The target is an MmoB/DmpM family protein from Mycobacteriaceae.

Target sequence: MTEIEPRVRMVGIDLQDTDEARSIIDALEQDNPDAVIRRMPGMVKVQGPRKLVLLRSTVEELRGQEWDTQDLQLSLISLSGNVSSWDEDEIVLEWEH

Starting minibinder sequence: SEEVMKAAAIRREAYALAKKKKLPPSIKKEIHEYLLEVLQKIPDPQNQIILYKKLLEYIKKQQ

Structure prediction before any mutation:
């Protein structure tokens, strides 16, 4: 058997494992059904094939209150991939260059 | 990695302080662009720490 899986470009967001990050993690999971969530001590790694989208509207719905997309900085540990958009409505990561 | 977590902590401190100070929108935009540029373009966490500490000191000096 000589199967070679096609390489899929993964993007990733690593977040603190805190209550404040929970709505962000849930929003990523809801809006990126192909994403893989890995929980580690103190950290949650969210990885998706080629693209991850974090929507303000989804986070606000899950929080029950307003959320500024820049407040991702409060939970963020690291990013893997290119940030193609970070505005008031969304944060989008697309494949790593 | 302890350096990755330390860099993230300093970045969070810089962001939180900038938010607390209610800086002018143009200055906040510059700070946010700096944070993103370091996060994306500087792979070495020790260099990230240096740059985030410089940003933190810059923010502390704002009115």
């Amino acid at each position: 058997m000589t199967e070679i899986e096609p390489r899929v470009r993964m993007v990733g967001i690593d977040l603190q494992d805190t209550d404040e990050a929970r709505s962000i993690i849930d929003a990523l999971e809801q809006d990126n059904p192909d994403a893989v969530i890995r929980r580690m001590p103190g950290m949650v790694k969210v990885q998706g094939p080629r693209k991850l989208v974090l929507l303000r509207s989804t986070v606000e719905e899950l929080r029950g209150q307003e959320w500024d997309t820049q407040d991702l900085q409060l939970s963020l540990i690291s990013l893997s991939g290119n940030v193609s958009s970070w505005d008031e409505d969304e944060i989008v990561l697309e494949w790593e260059h | 990695s302890e350096e990755v977590m330390k860099a993230a902590a300093i970045r969070r401190e810089a962001y939180a302080l900038a938010k607390k100070k209610k800086l002018p929108p143009s200055i906040k935009k510059e700070i946010h662009e700096y944070l993103l540029e370091v996060l994306q373009k500087i792979p070495d966490p020790q260099n990230q720490i240096i740059l985030y500490k410089k940003l933190l000191e810059y923010i502390k000096k704002q009115q």

All structures and changes in binding described here were computed, and none was checked by experiment.

## Mutant 1: p.Lys19Asn

Lys19, in the binder's first helix, formed a salt bridge with target Asp71. Replacing it with asparagine was predicted to be strongly deleterious, and the starting design remained the incumbent. The mutant could not be placed on the target with confidence, so its contacts were unknown. A short, neutral amide probably could not stand in for lysine's reach and charge.

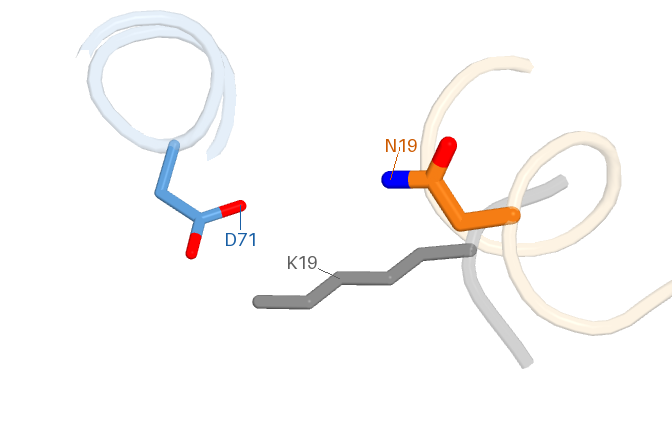
The p.Lys19Asn site with target Asp71, showing the old side chain in gray, the new one in orange and the target in blue. Only one of the repeated predictions is pictured each time, with dashes for its possible hydrogen bonds; some don't hold up in repeat predictions, and the text doesn't count them.

## Mutant 2: p.Ile42Thr

Ile42 sat in a binder loop and made no stable contact with the target. With threonine there, predicted binding was improved, and this mutant became the incumbent. Thr42 did not engage the target either, so the contacts left the gain unexplained.

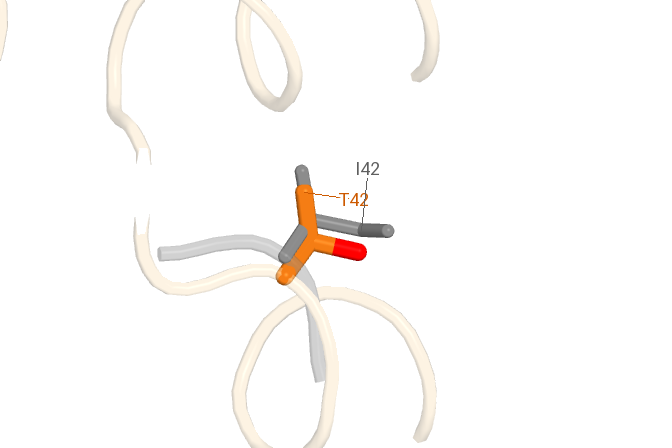
The p.Ile42Thr site, with no target residue near enough to draw.

## Mutant 3: p.Leu36Met

In the binder's second helix, Leu36 rested against target Val83 and Trp86. The change to methionine was computed to be highly unfavorable and was discarded. Met36 reached the same partners, but neighboring Leu35 lost its contact with target Gln73. Branched leucine may have seated this helix better than a longer, more flexible chain could.

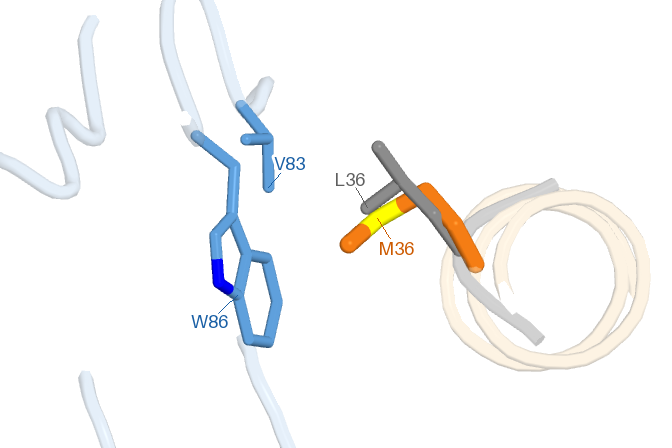
The p.Leu36Met mutation beside target Val83 and Trp86.

## Mutant 4: p.Arg12Met

Arg12, on the first helix, leaned on target Leu74 in the incumbent. The methionine mutant was predicted to bind more tightly and was carried forward. Met12 lay against target Gln16, Leu74 and Ser75. An uncharged, pliable side chain probably fitted this surface more closely, without the cost of partly burying a guanidinium group.

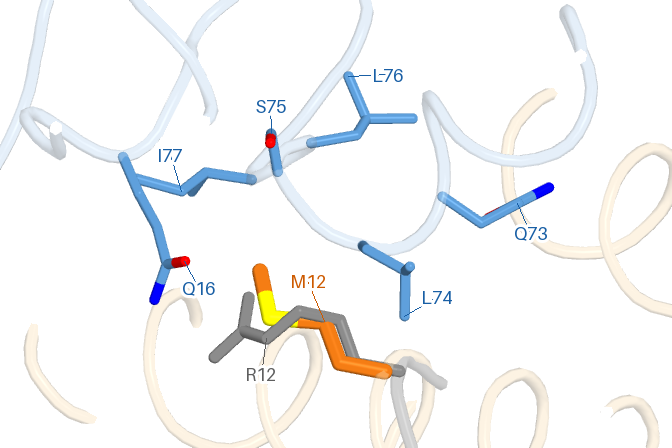
The p.Arg12Met mutation with target Gln16 and the stretch from Gln73 to Ile77.

## Mutant 5: p.Met5Gln

Near the start of the first helix, Met5 contacted target Ile77. Glutamine was predicted to be neutral, so the incumbent kept methionine. Gln5 only grazed target Met43 and Ile77, which suggested that close hydrophobic packing from this position contributed little.

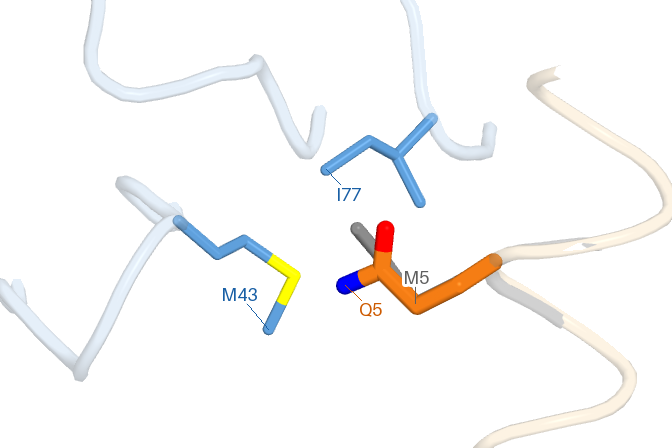
The p.Met5Gln mutation near target Met43 and Ile77.

## Mutant 6: p.Leu39Phe

Leu39, on the second helix, packed against target Leu76 and Leu79. Phenylalanine was predicted to be beneficial and joined Thr42 and Met12 in the incumbent. The ring kept both leucine contacts and extended to target Gln73 and Trp86, although binder Gln40 no longer packed against target Val83. The larger side chain seemed to fill a mostly hydrophobic site that leucine had only partly occupied.

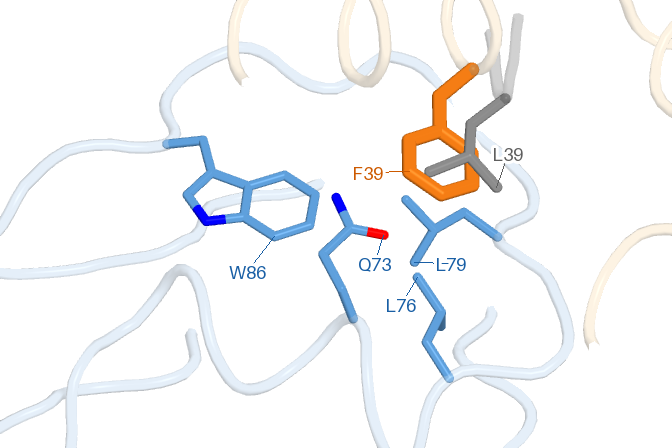
The p.Leu39Phe mutation among target Gln73, Leu76, Leu79 and Trp86.

## Mutant 7: p.Leu35Met

Leu35, a turn earlier on the same helix, lay against target Gln73. The methionine mutant ranked much lower and was dropped. Met35 still touched Gln73, but that target residue lost its hydrogen bond with binder Arg11 and its packing with binder Phe39. Binder His32 gained a hydrogen bond to target Gln70 and contact with Trp86, apparently too little to compensate. Leucine's shape may have helped maintain the arrangement around Gln73.

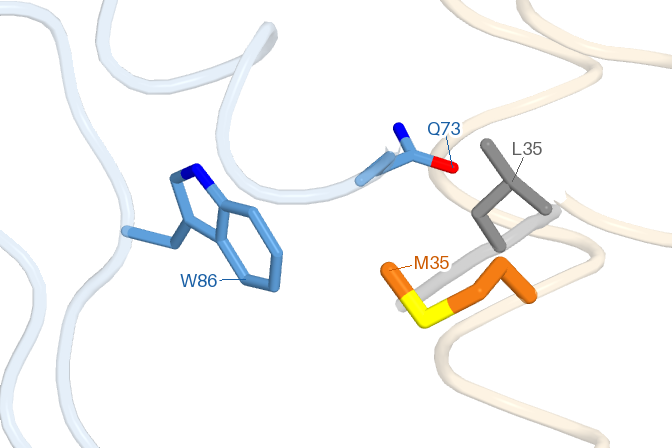
The p.Leu35Met mutation with target Gln73 and Trp86.

## Mutant 8: p.Lys28Val

Lys28, in the second helix, had no persistent partner on the target. Predicted binding was sharply reduced with valine, and lysine stayed. Val28 also lacked stable target contacts, so the interface offered no explanation. One possibility was that valine, being β-branched and a poor helix former, disturbed the binder's own structure.

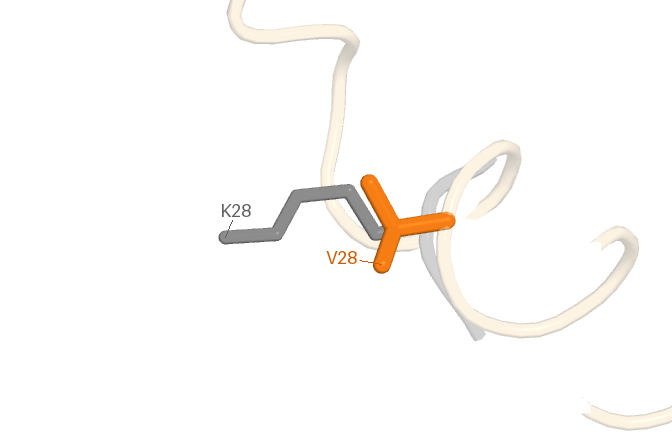
The p.Lys28Val site, with no target residue close enough to show.

## Mutant 9: p.Tyr15Phe

Tyr15, on the first helix, packed against target Gln70, Asp71, Gln73 and Leu74. It also hydrogen-bonded to the backbones of Gln70 and Asp71 and to the Asp71 side chain. Predicted binding was essentially unchanged with phenylalanine, and the incumbent retained tyrosine.

Phe15 preserved the packing without the hydrogen bonds, while binder His32 picked up contact with target Trp86 and a hydrogen bond to its backbone. Either the hydroxyl was worth little, as can happen when water competes for the same partners, or the His32 contacts offset its loss.

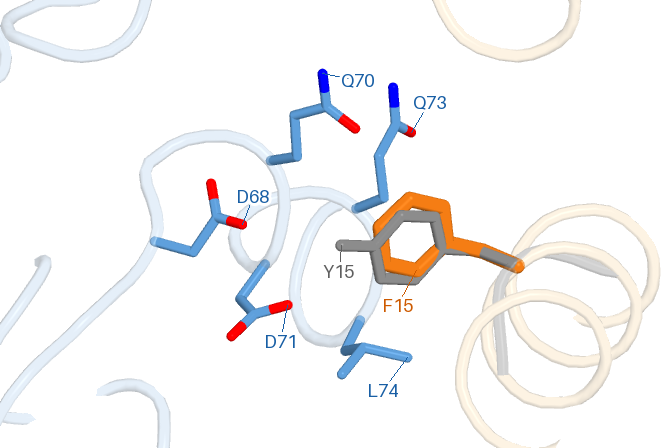
The p.Tyr15Phe mutation with target Asp68, Gln70, Asp71, Gln73 and Leu74.

## Mutant 10: p.Tyr34Phe

Tyr34 belonged to the second helix and made no lasting target contact. Removing its hydroxyl was predicted to be neutral, and the mutation was not kept. Phe34 likewise found no steady partner on the target, consistent with a conservative change outside the interface.

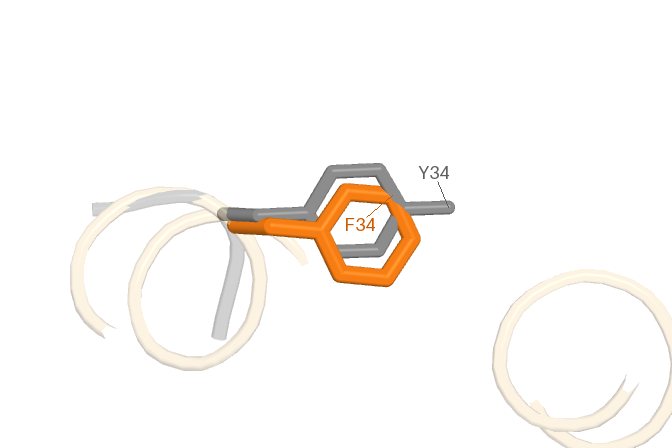
The p.Tyr34Phe site, where no target residue is within drawing range.

## Mutant 11: p.Glu30Lys

Glu30, also in the second helix, did not consistently touch the target. The lysine mutant ranked about level with the incumbent, which stayed in place. Lys30 formed no stable target contact either. Both residues suit helices, and the sign of the charge here appeared to matter little.

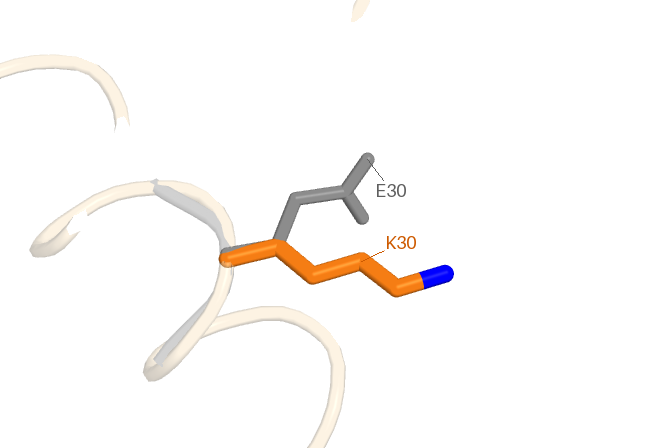
The p.Glu30Lys site, with no target residue near enough to include.

## Mutant 12: p.Gln40Trp

Gln40, on the second helix, hydrogen-bonded to the backbone of target Val83. The tryptophan mutant was predicted to bind far more weakly and was set aside. Trp40 made no stable target contact, and binder Leu36 lost its packing against Val83, although binder His32 gained a hydrogen bond to target Gln70. The bulky indole probably could not substitute for a slender amide at this strand, and may have displaced the neighboring packing.

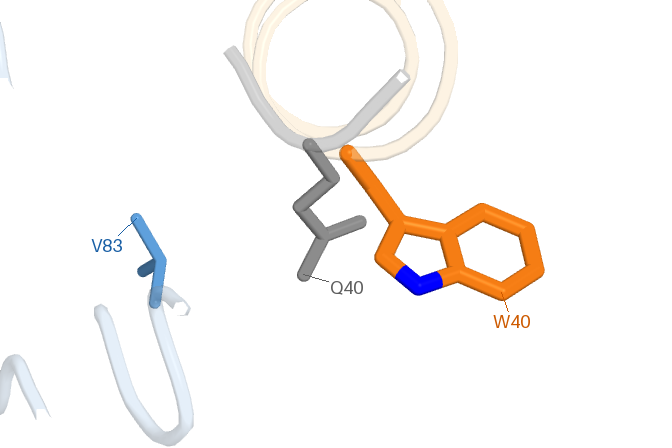
The p.Gln40Trp mutation near target Val83.

## Mutant 13: p.Lys19Asp

In the incumbent, binder Lys19 still formed its salt bridge with target Asp71. Aspartate was computed to be strongly unfavorable and was not adopted. Asp19 had no steady target partner, and binder Tyr15 lost its hydrogen bond to the Asp71 backbone, while binder His32 gained contact with target Trp86. Charge repulsion may have contributed, but neutral asparagine had also ranked much lower, so the simplest shared cause was loss of the long, positive side chain.

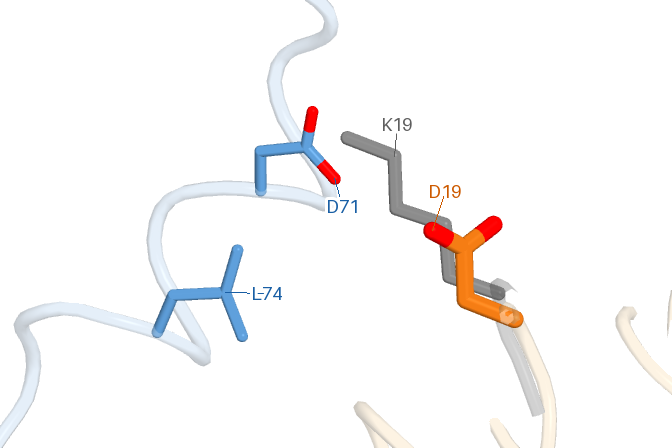
The p.Lys19Asp mutation with target Asp71 and Leu74.

## Mutant 14: p.Phe39Ser

Binder Phe39 sat among target Gln73, Leu76, Leu79 and Trp86. With serine, predicted binding was greatly reduced, so phenylalanine remained. Ser39 merely brushed Leu79. Elsewhere, binder Arg11 gained a hydrogen bond to the target's Ile77 backbone, and binder Gln40 bonded to the Gly81 backbone and touched Asn82. These additions apparently could not make up for the vacated site. The order of phenylalanine, then leucine, then serine pointed to a preference for hydrophobic bulk.

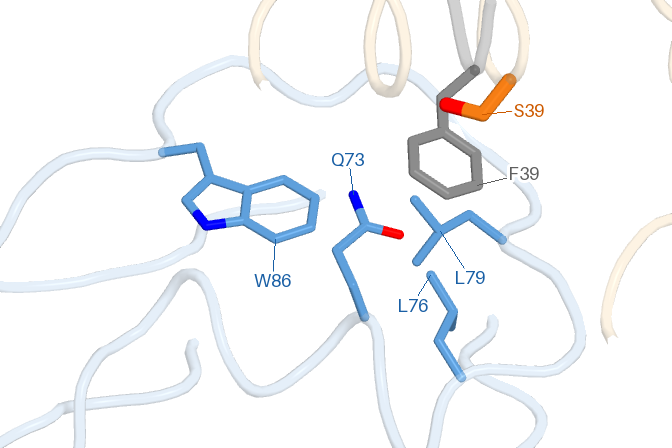
The p.Phe39Ser mutation among target Gln73, Leu76, Leu79 and Trp86.

## Mutant 15: p.Met12Arg

By now binder Met12 contacted target Gln16, Leu74, Ser75 and Leu76. Restoring arginine was predicted to be deleterious, and the incumbent kept methionine. Arg12 touched Gln16 and Leu74 but not Ser75 or Leu76. This mirrored the earlier mutation at this position and supported the idea that methionine fitted the surface more fully.

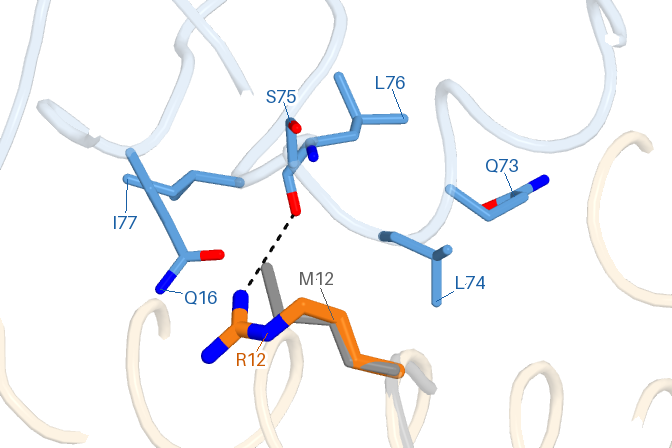
The p.Met12Arg mutation with target Gln16 and residues Gln73 through Ile77.

## Mutant 16: p.Ala8Leu

Ala8, on the first helix, set its methyl group against target Ile77. The leucine mutant ranked far lower and was rejected. No reliable bound arrangement emerged, so there were no new contacts to inspect. The helix probably approached Ile77 too closely to leave room for leucine.

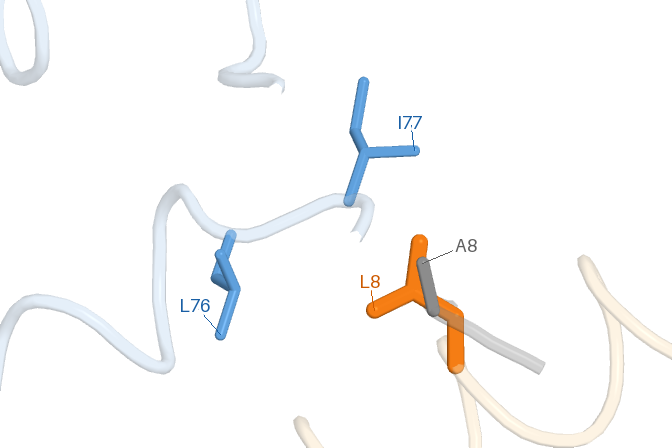
The p.Ala8Leu site with target Leu76 and Ile77.

## The final design and what the target favors

The best design combined p.Ile42Thr, p.Arg12Met and p.Leu39Phe. It was predicted to bind much more tightly than the starting design, with a confidently modelled interface.

Final sequence: SEEVMKAAAIRMEAYALAKKKKLPPSIKKEIHEYLLEVFQKTPDPQNQIILYKKLLEYIKKQQ

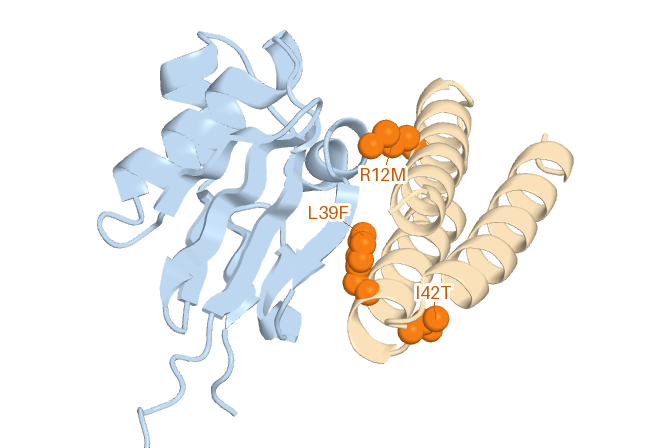
The final complex, with the target in pale blue, the binder in pale orange and the side chains that differ from the start as orange spheres.

The predictions favored two binder helices lying along the target's stretch from Gln70 to Leu79 and reaching Val83 and Trp86. On the first helix, they favored a small residue at position 8 against target Ile77, a flexible nonpolar one at 12 over Leu74 and its neighbors, and a long, positive one at 19 for Asp71. Either aromatic ring tried at 15 served. Binder Arg11 hydrogen-bonded to target Gln73 and Leu76, but was never mutated.

On the second helix, they favored leucines at 35 and 36, against target Gln73 and the Val83 and Trp86 pair respectively. Position 39 was best with a large hydrophobic ring beside target Leu76, Leu79 and Trp86, and position 40 with an amide able to reach the Val83 backbone. Away from the interface, Thr42 and Lys28 were preferred for reasons the contacts did not reveal, while positions 5, 30 and 34 tolerated the changes tried.

The predictions argued against added bulk at 8 or 40, arginine at 12, short neutral or acidic residues at 19, a small polar residue at 39, and even the seemingly mild exchange of leucine for methionine at 35 or 36.